Researcher: A lone phenylalanine sits among the helix residues of this site, on a bacterial ACT domain-containing protein. The target sequence is: MEMVKQFSIFMVNKPGILSRILDEFTNAKINIKALTVMDSVEHGVLRVVAENPEKMRNILSQTNIQFNETEVLSVTLPNQSGAFAAVTDKLAKAHINIAYAYVTSGAKGGKTTAILKVADVKKAMKVLKTTGSPSDDRRFAERRTHAARRG

The starting minibinder, of 72 residues, is: GSERTREIEVPVESKKGRGRATAKFDPDSRKVKIRLPLNGDREVVVNLTLPRSPERAIEIIKKLMKLLANID

Modelled complex:
């Protein structure tokens, strides 16, 4: 798993803008790790994780298209039922809210890449790496002092 | 099975060779399923609002298929 840059590209209500953006990416040979399109009432947002963020930034800047960059969590999962739910459960037990997520499924027996937007990606990565620990919910069940006695 | 469900097929070329990608879509469901045989029969689902014009919708989907042909 890793922290990666996501580009949020704001598509105004103009015919053909998505088509032109996709042409720019193809012509520039942008390699995509993950992509989704989110629709809103007035316009759409294209969300892209590219292999080379610097190249993506350069292309978007040259096209005079409004965009933002944000850090997101990229998680590689086995391509099997329940793998994504296990990640979301671990984050929920650590009280980490997921604003949104999207996935790209791999071949059978391969991997799935999940992209998650969370407020603190580094904290989420620590939680997912240390998931052998008891849940925080158990600490409040016994009327004991907090784990401040830990050395 | 409905008349609104569409399927298109395009030739794609990647580092792994040549093949034919397919896409199934239904404007009402707002989902496009793209099957990429070149890299282990991958399936990518993209959520998007397609243009109302069928020709423009197909144009967008074909461009997505070409762009995604090299996804890992």
């Amino acid at each position: 798993m890793e922290m990666v840059k996501q580009f949020s590209i704001f598509m105004v209500n103009k015919p053909g803008i998505l088509s032109r953006i996709l042409d720019e990416f193809t012509n520039a040979k942008i390699n995509i790790k993950a992509l989704t399109v989110m629709d809103s009432v007035e316009h759409g947002v294209l969300r892209v994780v590219a292999e080379n963020p610097e190249k993506m930034r350069n292309i978007l800047s040259q096209t005079n298209i409004q965009f933002n960059e944000t850090e997101v969590l990229s998680v590689t999962l086995p391509n099997q039922s329940g793998a994504f739910a296990a990640v979301t459960d671990k984050l929920a037990k650590a009280h980490i809210n997921i604003a949104y997520a999207y996935v790209t499924s791999g071949a059978k027996g391969g991997k799935t890449t999940a992209i998650l937007k969370v407020a603190d990606v580094k904290k989420a990565m620590k939680v997912l790496k240390t998931t052998g620990s008891p849940s925080d919910d158990r600490r409040f069940a016994e009327r004991r002092t907090h784990a401040a006695r830990r050395g | 099975g409905s008349e609104r469900t569409r399927e298109i097929e395009v030739p794609v070329e990647s580092k792994k060779g040549r093949g034919r990608a397919t896409a199934k879509f239904d404007p009402d469901s707002r989902k496009v399923k793209i099957r990429l045989p070149l890299n282990g029969d991958r399936e990518v689902v993209v959520n998007l609002t397609l243009p109302r014009s069928p020709e423009r919708a197909i144009e967008i989907i074909k461009k997505l298929m070409k762009l995604l042909a090299n996804i890992d």

Modeller: Every structure and binding effect here is computed from a predicted interface, and none is measured. The binder's helix lies against the target from Leu18 to Ile32, including that Phe25. Its fourth strand and the following loop meet target Leu35, Val37, Asp39 and Thr104.

Researcher: In the binder, strand residue Val46 rests on target Leu35, and helix residue Ile71 grazes target Ile32 and Lys33. Does Val46Ile/Ile71Gln hurt or help binding?

Modeller: It helps, by prediction, and becomes the running best. Ile46 keeps its contact, while Gln71 meets target Asn31 and Ile32, hydrogen bonding to the latter's backbone. The binder shifts, gaining backbone bonds from its Asn47 and Thr49 to target Thr36 and Val37. Glutamine's amide may suit that exposed backbone, but neither replacement is isolated.

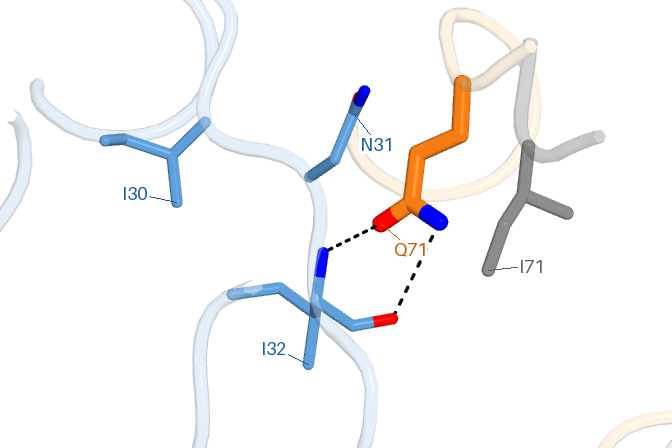
Ile71Gln beside target Ile30, Asn31 and Ile32, with the old binder overlaid on the new pose, the old side chain gray, the new orange and target residues blue. Throughout, dashed lines are the polar contacts of just the one model drawn; some don't hold up in repeat predictions, and the text doesn't count them.

Researcher: On the binder's helix, Ile60 contacts target Leu18, Ser19 and Leu22, and Leu67 contacts target Phe25, Thr26 and Ile32. Would Ile60Gln/Leu67Val hurt the grip?

Modeller: Yes, predicted binding weakens greatly, and no reliable placement emerges. Adding polarity and shortening a side chain probably spoil the fit to this largely hydrophobic patch.

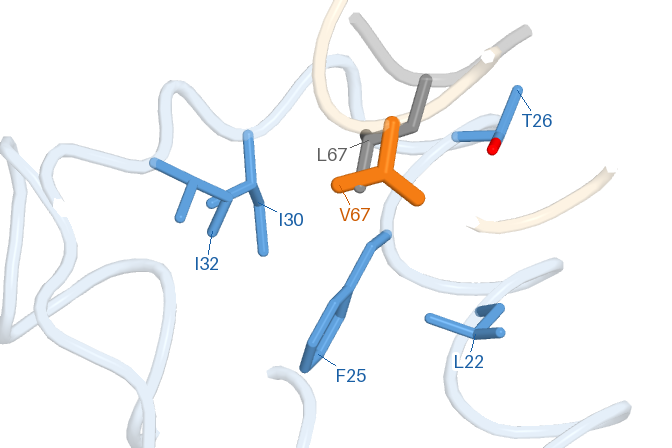
Leu67Val with target Leu22, Phe25, Thr26 and Ile32.

Researcher: Glu43, on the binder's fourth strand, skims target Ser105, Gly106 and Ala107. True or false: Glu43Ser would cost some binding.

Modeller: False; it gains predicted binding and is carried forward. Serine itself makes little contact, but binder Arg42 now bonds to the backbone of target Gly106, and binder Val44 settles against target Gly106 and Ala107. A small, uncharged residue may let its neighbours approach this loop.

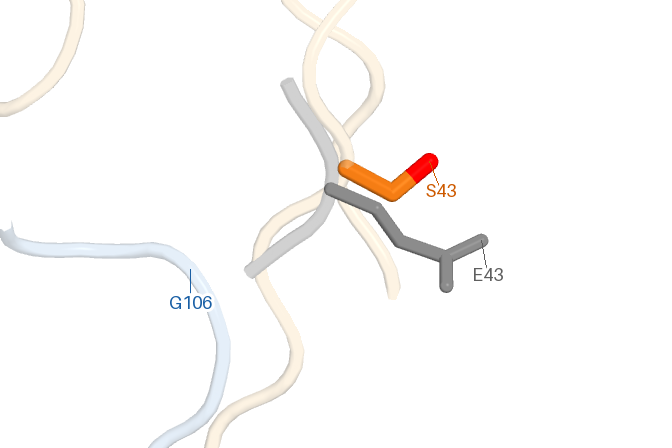
Glu43Ser with target Gly106.

Researcher: Binder Glu13, on the first strand, has no lasting target contact, while Val45 lies against target Ser105, bonded backbone to backbone. Say whether Glu13Gln/Val45Thr hurts or helps.

Modeller: Neither, as modelled, so the running best stands. Thr45 loses the packing but keeps the backbone bond, which may be what matters more there.

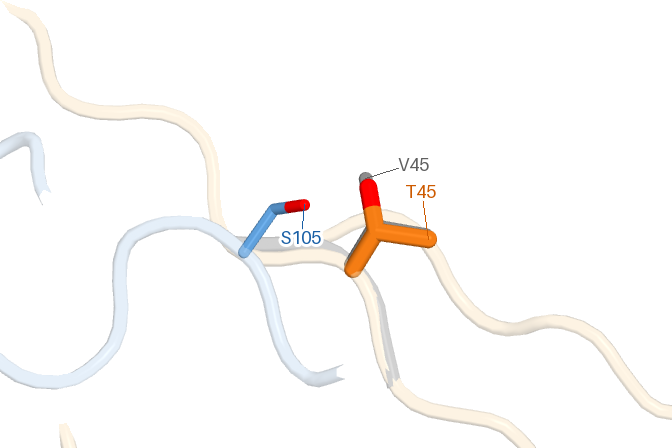
Val45Thr with target Ser105.

Researcher: Binder loop residue Leu38 makes no consistent target contact. Would Leu38Ala hurt the grip?

Modeller: Yes, it is expected to weaken binding sharply. Alanine makes none either, yet the binder shifts, its Leu64 reaching target Leu35 while its Arg42 and Val44 lose their contacts at target Gly106 and Ala107. Leu38 may support the binder's own fold.

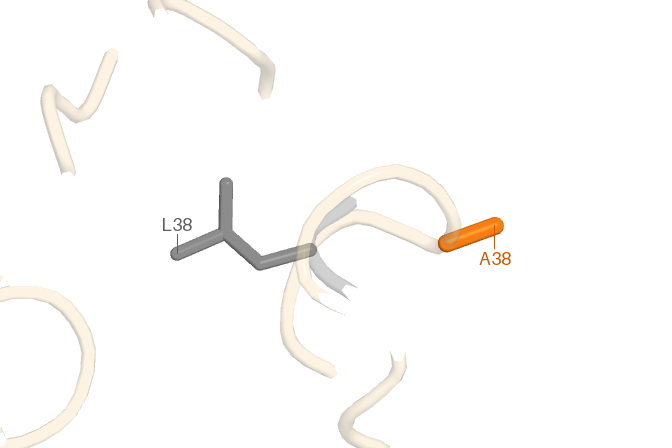
Leu38Ala, with no target residue near enough to draw.

Researcher: Binder Arg42 bonds to the target backbone at Gly106 and Ala107, and binder Gln71 does so at Ile32 and Ala107. True or false: Arg42Leu/Gln71Tyr would cost binding.

Modeller: True, much predicted binding is lost, leaving the pose uncertain. Leucine's side chain cannot hydrogen bond, and tyrosine may be too bulky to replace the amide. Either could be responsible.

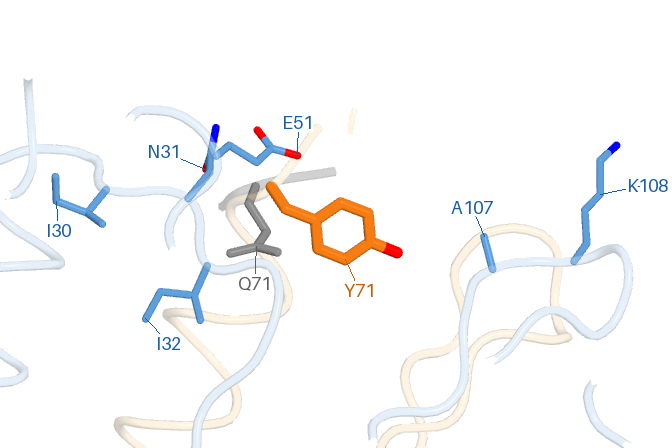
Gln71Tyr with target Asn31, Ile32 and Ala107.

Researcher: Leu64, in the binder's helix, sits against target Leu22. Does Leu64Ala hurt or help?

Modeller: It hurts badly in the prediction, with no dependable docking. This lone replacement suggests that leucine's bulk fills a hydrophobic space alanine leaves empty.

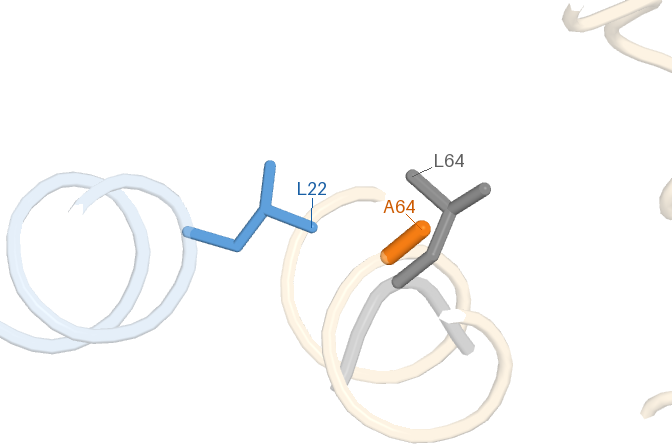
Leu64Ala with target Leu22.

Researcher: With binder Val45 paired to target Ser105 and binder Leu64 on target Leu22, would Val45Asn/Leu64Phe hurt the grip?

Modeller: Yes, computed binding is far weaker. Phe64 reaches target Leu18, Leu22, Leu35 and Val37, but the binder moves. Asn45 only brushes target Thr36, binder Ser43 takes over the Ser105 pairing, and contacts with target Gly106 and Ala107 disappear. Broader packing apparently cannot offset a displaced strand, whichever replacement displaces it.

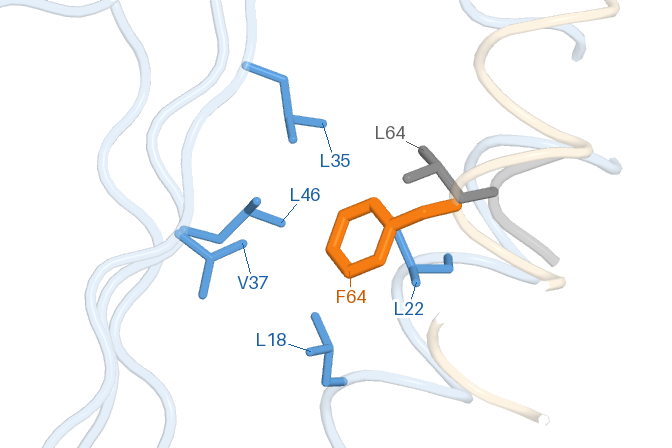
Leu64Phe with target Leu18, Leu22, Leu35 and Val37.

Researcher: Binder helix residue Lys63 hydrogen bonds to target Ser19, forms a salt bridge with target Asp23 and shares target Leu22 with binder Leu64. True or false: Lys63Asn/Leu64Val would cost binding.

Modeller: True, the predicted loss is large, and the complex is unresolved. Asparagine lacks lysine's charge and reach, and valine is shorter than leucine and less suited to helices, so both may contribute.

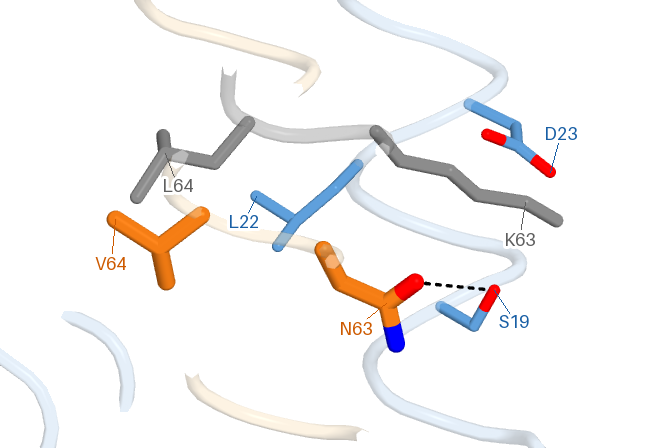
Lys63Asn/Leu64Val with target Ser19, Leu22 and Asp23.

Researcher: Binder loop residue Leu50 has no stable target contact, whereas Leu67 covers target Phe25, Thr26 and Ile32. Say whether Leu50Asn/Leu67His hurts or helps.

Modeller: It hurts modelled binding severely, and no trustworthy pose remains. Polar histidine probably suits that greasy patch poorly, though the loop replacement could also matter.

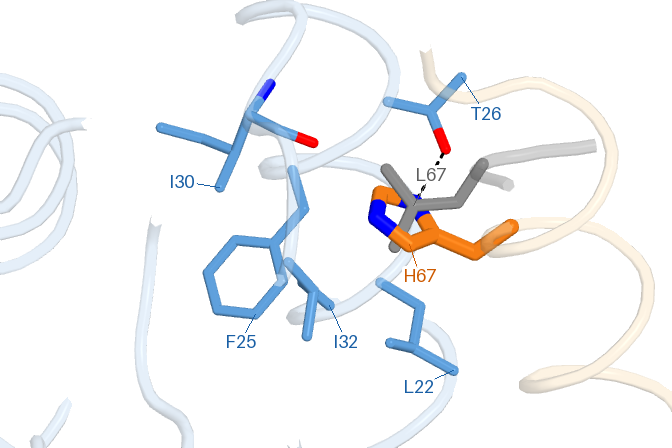
Leu67His with target Leu22, Phe25, Thr26 and Ile32.

Researcher: Binder Ile46 touches target Leu35, and binder Gln71 bonds to the backbones of target Ile32 and Ala107. Would Ile46Val/Gln71Val hurt the grip?

Modeller: Yes, predicted binding falls steeply. Val46 keeps its contact, and Val71 meets target Asn31, Ile32 and Lys33 without hydrogen bonds. The binder shifts, gaining a salt bridge from its Arg30 to target Asp39 but losing contacts at target Gly106 and Ala107. The missing amide is a plausible cause, though not isolated.

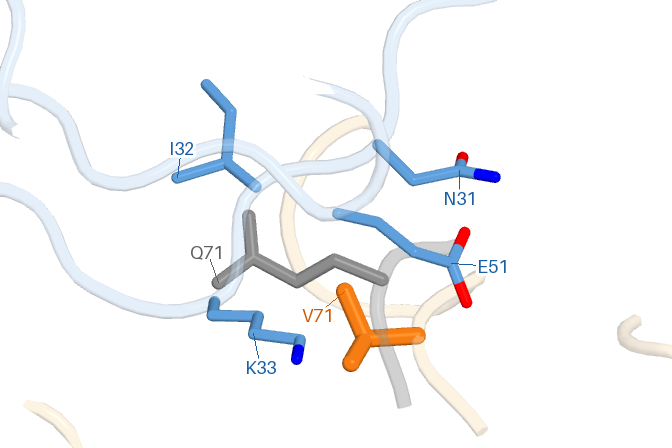
Gln71Val with target Asn31, Ile32, Lys33 and Glu51.

Researcher: Binder Val44 lies on target Gly106 and Ala107, and Arg56, in the binder's helix, on target Pro15. True or false: Val44Ser/Arg56Val would cost binding.

Modeller: True, a great deal by prediction. Ser44 only skims target Ser105 and Gly106, and Val56 has no regular partner. The shifted strand loses its pairing with target Ser105 and its packing on target Leu35. Serine may be too small to seat it, although the lost arginine could contribute.

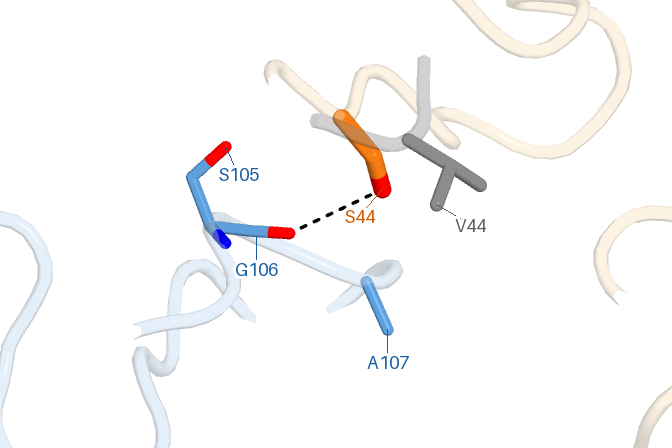
Val44Ser with target Ser105, Gly106 and Ala107.

Researcher: Binder Leu64 contacts target Leu22, and binder Gln71 links target Ile32 and Ala107. Does Leu64Trp/Gln71Leu hurt or help?

Modeller: It hurts computed binding greatly, with no credible arrangement. Tryptophan may crowd the interface, while leucine cannot supply the amide's bonds.

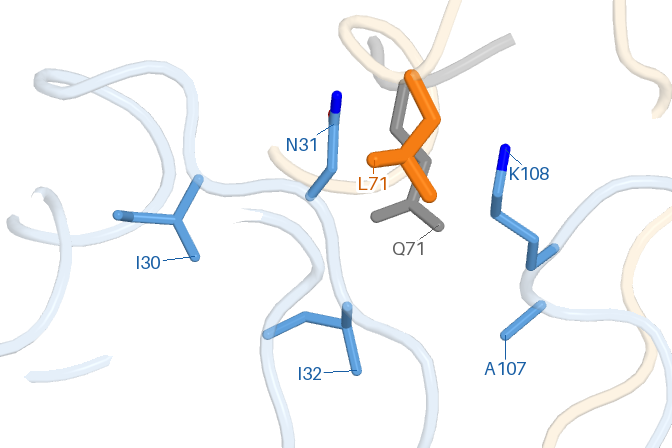
Gln71Leu, overlaid on the earlier pose, with target Asn31, Ile32 and Ala107.

Researcher: Binder strand residue Asn47 bonds through its backbone to target Thr36 and Val37, while binder Leu50 has no persistent partner there. Would Asn47Glu/Leu50Met hurt the grip?

Modeller: Yes, binding is expected to be much weaker, and the placement is doubtful. Glutamate could make the same backbone bonds, so the contacts don't explain this.

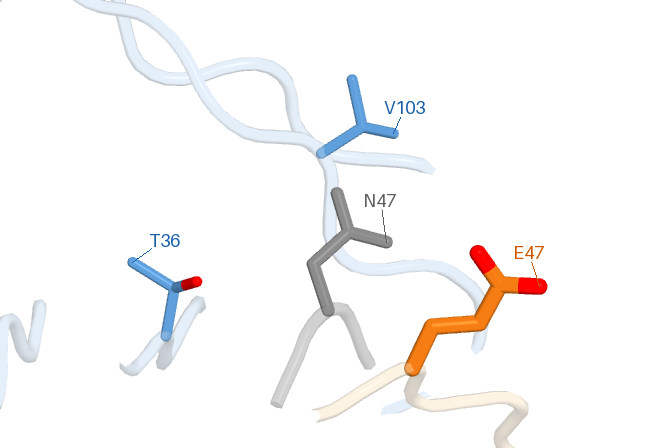
Asn47Glu, overlaid on the earlier pose, with target Thr36 and Val103.

Researcher: Binder loop residue Asp41 lacks a steady contact, and Asn70, near the helix end, grazes target Thr26. True or false: Asp41Gly/Asn70Ile would cost binding.

Modeller: False; predicted binding improves, making this the running best. Ile70 rests against target Thr26 and Lys29, probably extending the helix's nonpolar face over their carbon atoms. Gly41 gains no lasting contact but might ease the turn, so the credit stays uncertain.

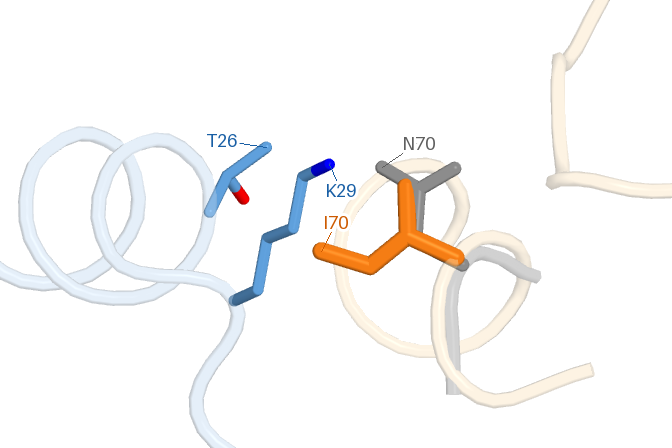
Asn70Ile with target Thr26 and Lys29.

Researcher: Gly1, at the binder's tip, has no regular target contact. Say whether Gly1Ser hurts or helps.

Modeller: Neither; predicted binding holds, and the replacement isn't kept. Serine likewise finds no partner, presumably being too remote.

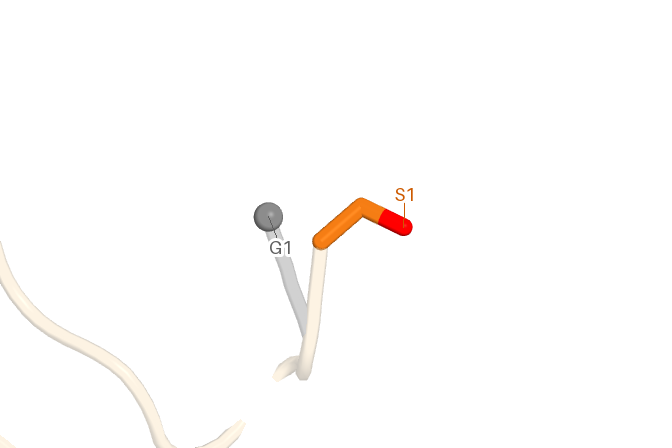
Gly1Ser, with no target residue near enough to draw.

Researcher: Leu36, on the binder's third strand, has no sustained target contact, and binder Val44 meets target Gly106 and Ala107. Would Leu36Val/Val44Ile hurt the grip?

Modeller: Yes, modelled binding drops heavily. Ile44 merely brushes target Thr104 and Ser105. Binder Gln71 gains a bond to target Ile30, but bonds to target Gly106 and Thr36 go. Position 44 may need valine's particular size, or Val36 may disturb the fold.

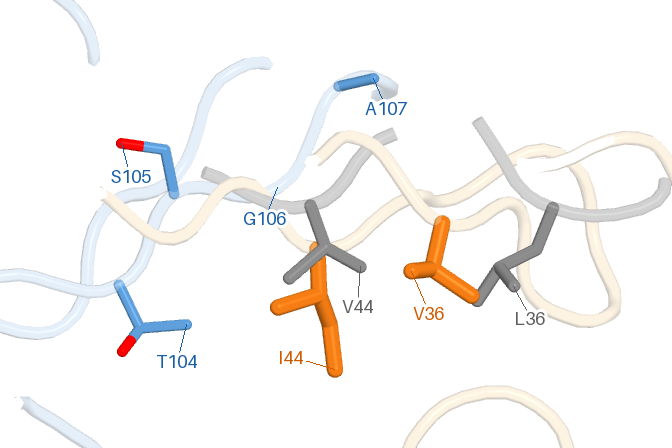
Leu36Val/Val44Ile with target Thr104, Ser105, Gly106 and Ala107.

Researcher: Binder Val32, also on the third strand, has no settled target contact, and Ile70 touches target Thr26 and Lys29. True or false: Val32Ala/Ile70Val would cost binding.

Modeller: True, with a large predicted loss and no convincing pose. Trimming these side chains could loosen the binder's core, its helix contact or both.

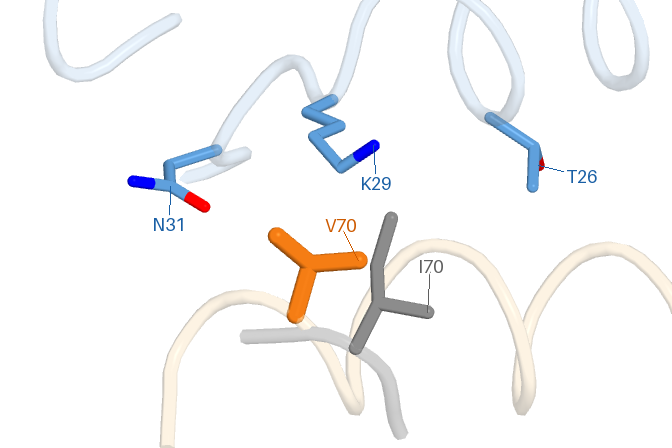
Ile70Val with target Thr26, Lys29 and Asn31.

Researcher: Binder Arg30, on that same strand, bonds to the backbone of target Met38, while binder Leu50 holds no steady contact. Does Arg30Lys/Leu50Gln hurt or help?

Modeller: It hurts predicted binding greatly, leaving the docking uncertain. Lysine may not reproduce arginine's bond. Every variant replacing Leu50 also fares badly, suggesting a structural role, though none changes it alone.

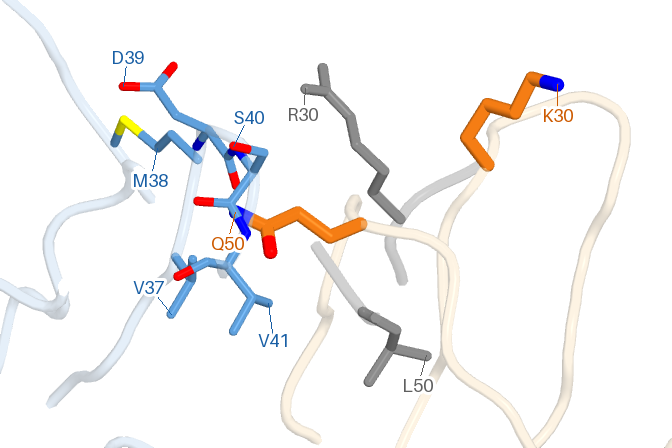
Arg30Lys/Leu50Gln, overlaid on the earlier pose, with target Val37, Met38, Asp39 and Ser40.

Researcher: Which design is best overall?

Modeller: The one carrying Asp41Gly/Glu43Ser/Val46Ile/Asn70Ile/Ile71Gln, predicted to bind far better than the start, with a confidently modelled interface. Its sequence is: GSERTREIEVPVESKKGRGRATAKFDPDSRKVKIRLPLNGGRSVVINLTLPRSPERAIEIIKKLMKLLAIQD

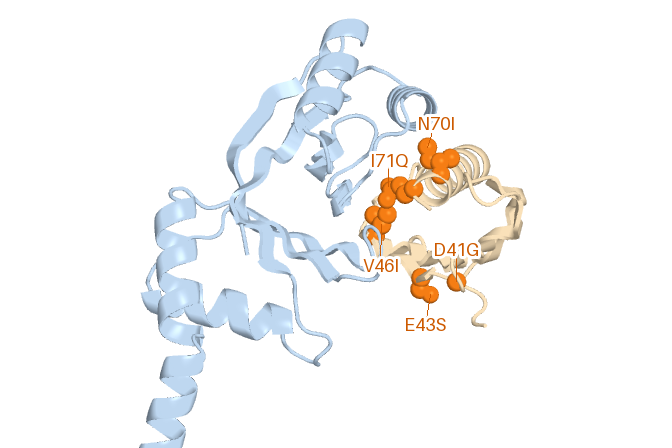
The final complex, with the target pale blue, the binder pale orange and side chains that differ from the start as orange spheres.

Researcher: What does this target want from a binder?

Modeller: The predictions favor a helix presenting aliphatic Ile60, Leu64, Leu67 and Ile70 to the target surface around Leu22, Phe25 and Thr26. Polar residues border that face: binder Lys63 offers a positive charge to target Asp23, and binder Gln71 offers an amide to the target backbone at Ile32 and Ala107.

They also favor backbone pairing from binder Val45 and Thr49 to target Ser105 and Val37, with hydrophobic Ile46 and Leu48 covering target Leu35 and Val37. Beside target Gly106, the preferred binder has hydrogen-bonding Arg42, small Ser43 and compact Val44.

They argue most directly against cutting binder Leu64 or Leu38 down to alanine, even though Leu38 has no steady target contact. With less certainty, since the replacements come in pairs, they disfavor aromatics at binder position 64, polar residues at 60 or 67, loss of the amide at 71, and changes to Val44 or Leu50.